A cysteine lay on a strand in the middle of this binding site, with a hydrophobic patch running from it to a neighboring helix. It belonged to our target, an HK97 gp10 family phage protein from Nitrososphaerota.

The target sequence: MKGLDDELGPLLNKLEKKIKRRRLEKNKRKEMELVPEKGFSEICEKIILPVMVEYKKFLETKEESVLLNCAIEKSQQLVKGITFELKDSNPISNYRARRITFFPRDGRVHIFEEGTLGDAHPIEASYAKNEITEELVRKRLTGLIKEYVDKLLNSLK

The starting antibody Fv: VH: QVQLLESGGKLVKPGGSLRLSCAASGFTFSNYDMIWIRQAPGKGLEWISYINGDGSETIYADSLMGRFTISRDNAKNSLYLQMNSLRTEDTAVYYCARESGSSSDRWITILLGLHWGQGTLVTVSS VL: DIVMTQSPLSLPVTPGEPASISCRSSQSLLVNNVFNAFEWYLQKPGQSPQLLIYLATYRDSGVPDRFSGSGSGTDFTLKISRVEAEDAGVYYCMQDLEFPYTFGGGTKVEIK

Predicted complex (target, then binder):
Amino acid sequence: MKGLDDELGPLLNKLEKKIKRRRLEKNKRKEMELVPEKGFSEICEKIILPVMVEYKKFLETKEESVLLNCAIEKSQQLVKGITFELKDSNPISNYRARRITFFPRDGRVHIFEEGTLGDAHPIEASYAKNEITEELVRKRLTGLIKEYVDKLLNSLK
Amino acid sequence: QVQLLESGGKLVKPGGSLRLSCAASGFTFSNYDMIWIRQAPGKGLEWISYINGDGSETIYADSLMGRFTISRDNAKNSLYLQMNSLRTEDTAVYYCARESGSSSDRWITILLGLHWGQGTLVTVSS
Amino acid sequence: DIVMTQSPLSLPVTPGEPASISCRSSQSLLVNNVFNAFEWYLQKPGQSPQLLIYLATYRDSGVPDRFSGSGSGTDFTLKISRVEAEDAGVYYCMQDLEFPYTFGGGTKVEIK
């Protein structure tokens, strides 16, 4: 056993590290130009994330799947963006995921809403940091869900 | 409404094999990563294996030494653990559990904890 | 591997009195200054673990408000403001920042 570990252990460890790296890369998104800014992490922690968690927990009681993610700036430990993604529950068809991302740019908070299956009408808006309120986040998530439901209902006709 | 029901635990002799199953309901199974956790009698909790939603990635605790295989059948809403070359130290309650997402190179998934199954007891004894 | 150190190991409590459980991780669990990859579970006698607190401070649905989680980084605390008989069991902390996910050694809460 010691001889096998000496011979194969380093190779198996290298394989494990590659598998972990590949898993992390698999979740890459269509890249937006994301730069961290001061104060955005606090807005995420205190305003955006609590609302996103509430909506995720609610939607999962209705068997809808939600993925929450955030981007990392390794050198500064600052959030570049935070994403709420509705995933289609239909395992046979192409997913009609809907995604909304909050990210900082030029001292403002931008909101980018998109579909993942070639939706031709992405939405982008920007707000002052003090305009990012719980009410605004609720309005945007509710709008995302309504649009998603409306498209699903029309596709089942 | 999320439910996870493990089965297949029983008494097995050392060196034997056993396959555990976990039936899932109340959620879209293929959208969630799954794990196995075990608890030896009177001991703490040990994570042992992970599989992602489409089954393309698996990770195992080093302590398993390649003896266990995690798999899933998304058409049957089922998670499996194939256990080979069983040892007395593998005696434990085995839990399946659901994660709430997966991580990436640029994106850290925000995980909201685990939903646990009921557990199934595996006893490895002469 | 991230080591999770729980204290106390055993906590006898009189009904109606407060209880406090500590958990320390060997490295920071704070992600992007936004959230902590940290949970509390309760395992009642003969049952599987059940989620109490996720992201260090969020109560799971149906968990009574007498439970509260606090802390960030490496030091975390679970408080029960007034312990009830159904709160008996073993409490575990867990980190899900990286594999292997690791748990504290457990705190057995006993009602006297």

Every structure and binding effect here was predicted by computer, not measured. Numbering ran sequentially along each chain, so it need not match standard antibody schemes.

At the start, heavy-chain CDR-H3 paired its backbone with the target's L68 and that cysteine, C70, while the light chain lay against the helix. This design was our first baseline, the best so far against which each round was compared.

Round one was heavy-chain S104A/I110P. S104 had no steady contact, whereas I110 packed against target L49, L68, N69, C70 and I82 and made a backbone hydrogen bond with L68. Predicted binding was much weaker, and no reliable pose emerged. Proline lacks a backbone NH and could have disrupted the strand pairing, though neither replacement was tested alone.

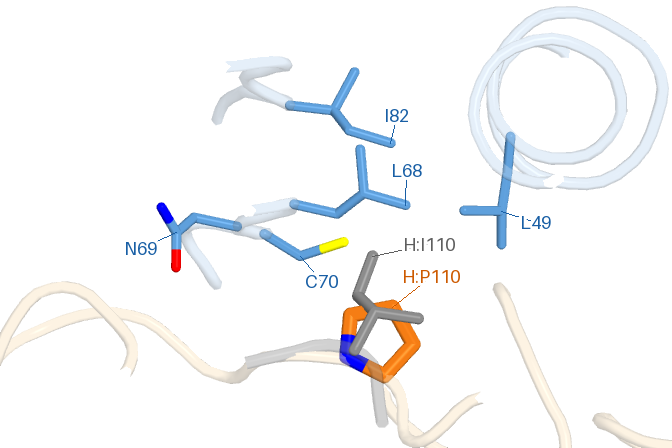
Heavy-chain I110P beside target L49, L68, N69, C70 and I82, with the old side chain gray, the new one orange and the target's residues blue. Dashes in these pictures mark polar contacts in a single prediction; the text counts only contacts that most of the models share.

Round two combined heavy-chain I108Y with light-chain V34F. I108 paired its backbone with target C70 and touched I72; V34 rested on target S41, C44 and V79. Predicted affinity rose, making this the baseline. Y108 kept the isoleucine's contacts, while F34 left S41 and spread over C44, E45, L49, C70, V79 and I82. The ring plausibly filled hydrophobic space that valine could not reach, but the gain belonged to the pair.

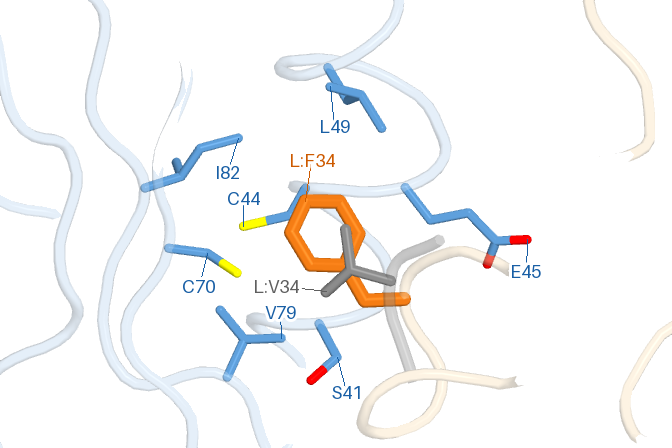
Light-chain V34F among target C44, E45, L49, C70, V79 and I82.

Next came heavy-chain T28G/D105T. T28 had leaned on target S89, and D105 had no lasting partner. Computed binding went up, and both replacements were carried forward. G28 only grazed target S65 and S89, as T105 did R22, E25 and N69, but heavy-chain Y32 gained a hydrogen bond to the backbone of target V66. Glycine may have let CDR-H1 settle, or removing an acid near target E25 may have mattered.

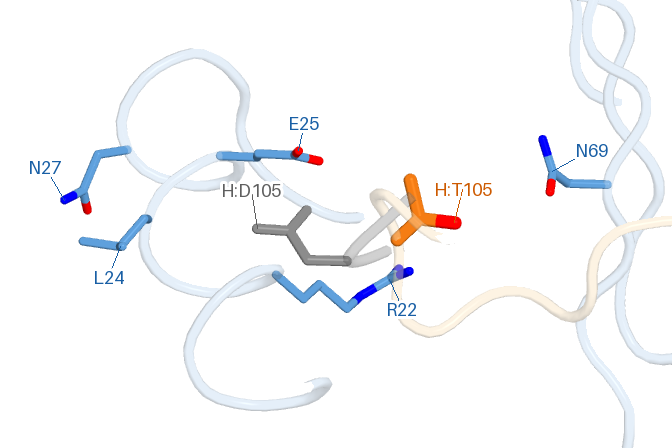
Heavy-chain D105T near target R22, E25 and N69.

Round four tried heavy-chain G28S, where the glycine had just brushed target S65 and S89. This was computed to be unfavorable. Serine packed against S89, yet the bond from heavy-chain Y32 to target V66 disappeared. That bond had been absent with threonine too, suggesting that a side chain here kept the loop from its best fit.

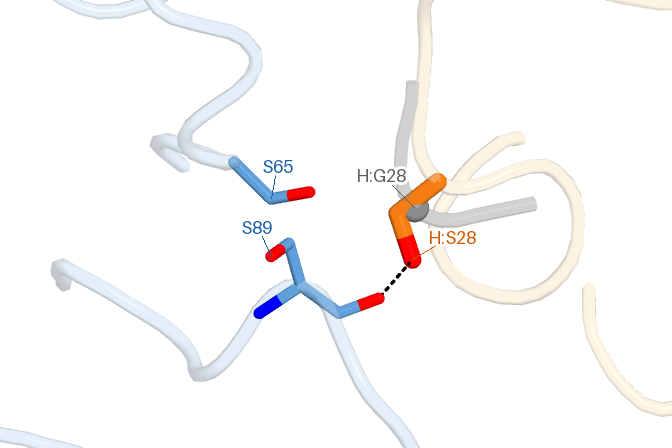
Heavy-chain G28S beside target S65 and S89.

In round five, heavy-chain N52D/S104D changed two residues with no steady hold on the target. Predicted affinity fell. D104 formed a salt bridge with target R29, and D52 found no partner. The contacts did not explain the loss, although an exposed salt bridge often barely repays the cost of shedding water.

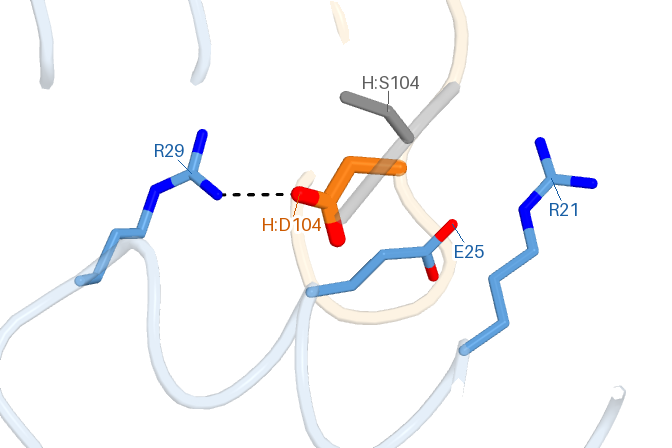
Heavy-chain S104D near target R21, E25 and R29.

Round six joined heavy-chain I110V with light-chain F34N. Both original side chains touched target L49, C70 and I82. Computed binding went down sharply, leaving no trustworthy pose. Shortening one and making the other polar probably stripped the same hydrophobic patch from two sides, with each share unknown.

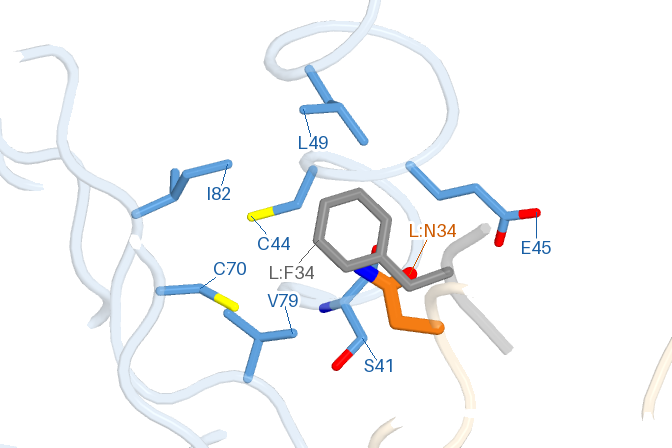
Light-chain F34N against target C44, L49, C70, V79 and I82.

Round seven was light-chain Y58T, at a tyrosine lying on P50 and V53 of the target helix. The replacement was expected to hurt a great deal. Threonine made no steady contact, and in the light chain N32 lost target L78 while N33 lost its bond to the backbone of target Q77. The ring apparently covered the helix and helped steady the light chain as a whole.

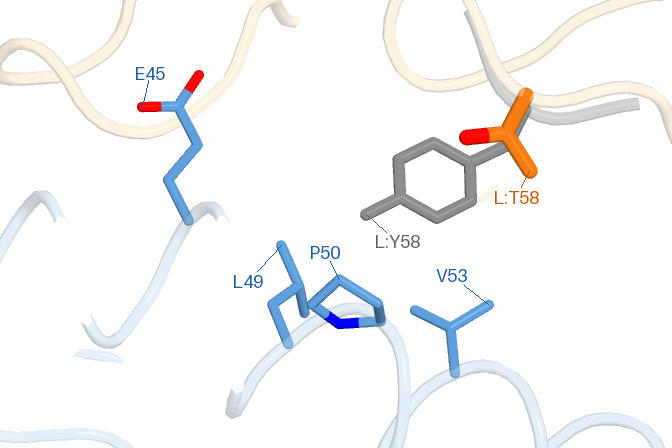
Light-chain Y58T facing target E45, L49, P50 and V53.

Round eight paired heavy-chain G26S, at a glycine skimming target E63, with light-chain Y58N, again replacing the ring on target P50 and V53. Predicted binding was far weaker. S26 still only skimmed E63, N58 held nothing, and the pose shifted, loosening contacts with target V66, N69 and I72. Given round seven, the missing ring was the likelier cause.

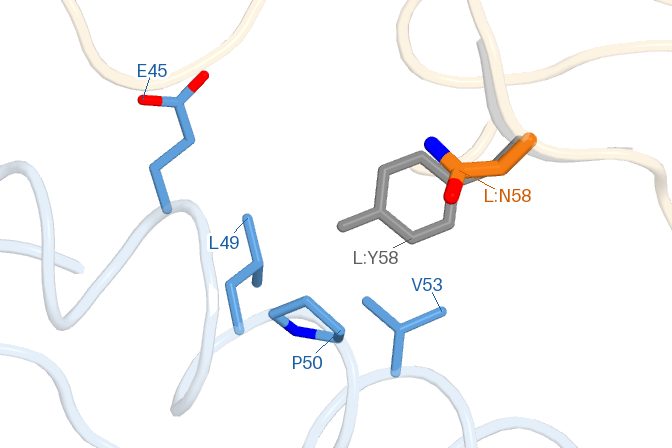
Light-chain Y58N facing target E45, L49, P50 and V53.

Heavy-chain N52W/I110T followed in round nine. N52 had no regular partner, and I110 sat among target L49, L68, C70 and I82. Predicted affinity fell steeply, and the complex could not be placed with confidence. Threonine's hydroxyl would suit that greasy pocket poorly, though the bulky tryptophan could also have interfered.

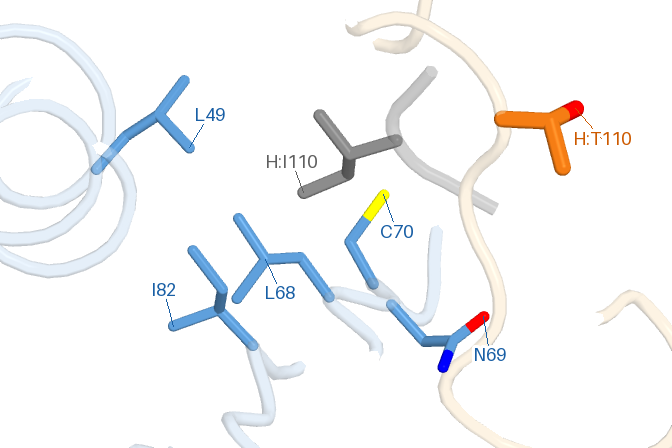
Heavy-chain I110T laid onto the baseline pose, with target L49, L68, N69, C70 and I82.

Round ten brought heavy-chain L112V and light-chain Y58W. The leucine touched target V53 and K56, the tyrosine P50 and V53. Together they were computed to be unfavorable. Both kept their partners, with V112 adding target K57 and W58 adding L49. A longer list of neighbors evidently did not ensure a better fit, and the contacts left the cause open.

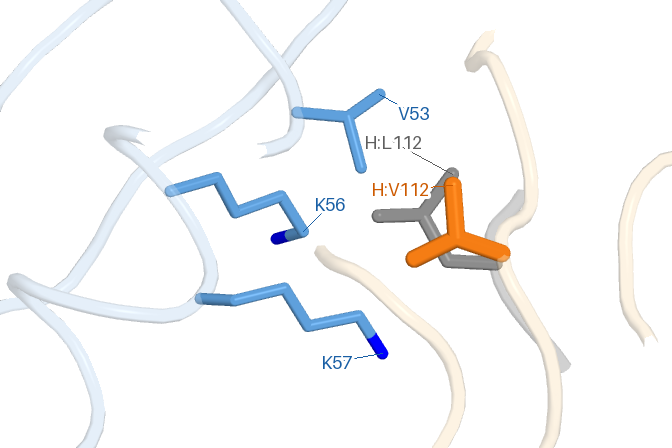
Heavy-chain L112V beside target V53, K56 and K57.

Round eleven put heavy-chain G28S with light-chain F34L. The glycine hovered by target S65 and S89, and the phenylalanine spanned the patch from C44 to I82. Computed binding went down. Leucine no longer reached target I82, and heavy-chain N31 and Y32 lost their bonds to the backbone of target D88 and V66. Since G28S had been unfavorable alone, leucine's own effect remained uncertain.

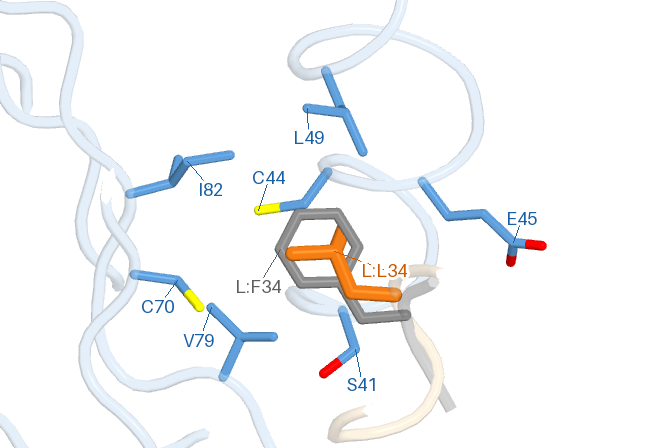
Light-chain F34L among target C44, E45, L49, C70, V79 and I82.

Round twelve was light-chain N32G. The asparagine packed against target I72, Q77 and L78 and hydrogen-bonded to the backbone of E73 and L78. Predicted binding was stronger, and this became the baseline. The backbone of G32 now bonded to target S41 and to the backbone of V79, and light-chain F34 reached S41, although light-chain N33 lost its bond to target Q77. Dropping the side chain probably let CDR-L1 sit closer, a trade that outweighed the lost contacts.

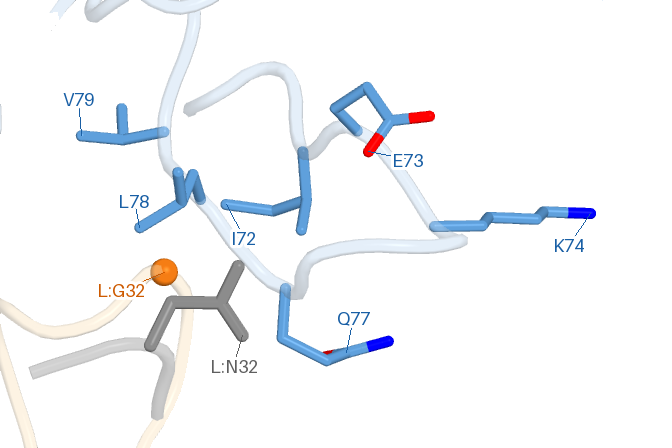
Light-chain N32G near target I72, E73, Q77, L78 and V79.

In round thirteen we had heavy-chain W107Y/L112A. W107 covered target L34, N69, C70, A71, G81, I82 and T83, while L112 lay on V53 and K56. The pair was expected to hurt. Tyrosine retained only N69, C70 and A71; alanine gave up its packing and made a backbone hydrogen bond to target K57. Light-chain G32 also lost its bond with target V79. Less buried surface was the likely reason, at either position or both.

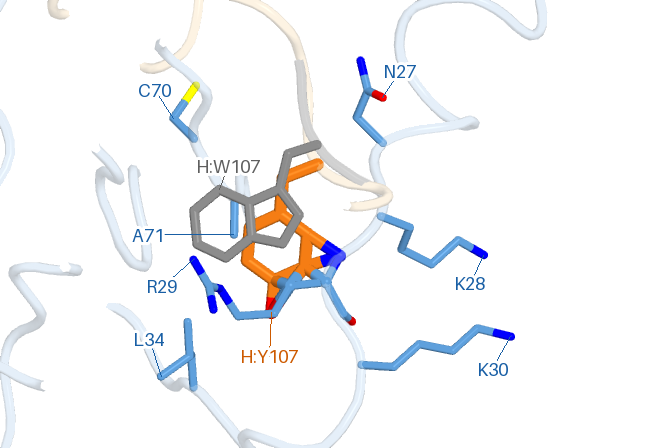
Heavy-chain W107Y near target R29, L34, C70 and A71.

Round fourteen combined heavy-chain Y32R with light-chain G32N. The tyrosine touched target S65 and bonded to E60 and the V66 backbone; the glycine bonded to target S41 and V79. Predicted affinity fell by a wide margin. Arginine made a salt bridge with E60 but came close to the like charge of target K56, and asparagine resumed its earlier contacts. Undoing round twelve presumably cost something, and repulsion may have added to it.

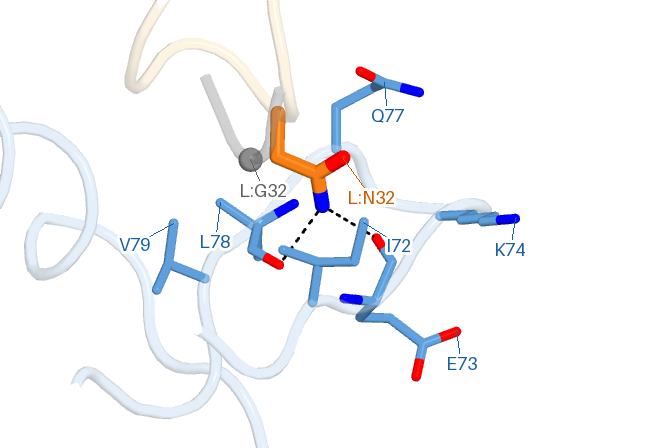
Light-chain G32N near target I72, E73, Q77, L78 and V79.

The best design was therefore the round-twelve baseline, carrying heavy-chain T28G/D105T/I108Y and light-chain N32G/V34F. Its predicted binding was much stronger than at the start, with a confidently modelled interface.

Its sequence: VH: QVQLLESGGKLVKPGGSLRLSCAASGFGFSNYDMIWIRQAPGKGLEWISYINGDGSETIYADSLMGRFTISRDNAKNSLYLQMNSLRTEDTAVYYCARESGSSSTRWYTILLGLHWGQGTLVTVSS VL: DIVMTQSPLSLPVTPGEPASISCRSSQSLLVGNFFNAFEWYLQKPGQSPQLLIYLATYRDSGVPDRFSGSGSGTDFTLKISRVEAEDAGVYYCMQDLEFPYTFGGGTKVEIK

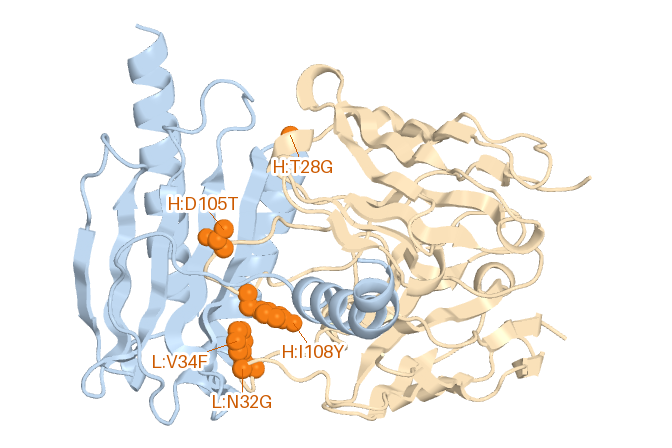
The whole final complex, with the target pale blue, the binder pale orange and side chains that differ from the start as orange spheres.

So what did this target want? The predictions favored backbone pairing with target L68 and C70, surrounded by large hydrophobic side chains: heavy-chain I110 and light-chain F34 on the L49, C70 and I82 patch, heavy-chain W107 across the strands, and light-chain Y58 with heavy-chain L112 on the helix. At the edges they favored glycine at heavy-chain 28 and light-chain 32, and a tyrosine at heavy-chain 32 bonding to target E60 and V66.

They argued against small polar residues at light-chain 58 and against side chains at those two glycines. Less directly, since the replacements came in pairs, they disfavored shrinking the hydrophobic core or putting proline or polar groups into it, placing a positive charge beside target K56, and counting on a new salt bridge to improve the design.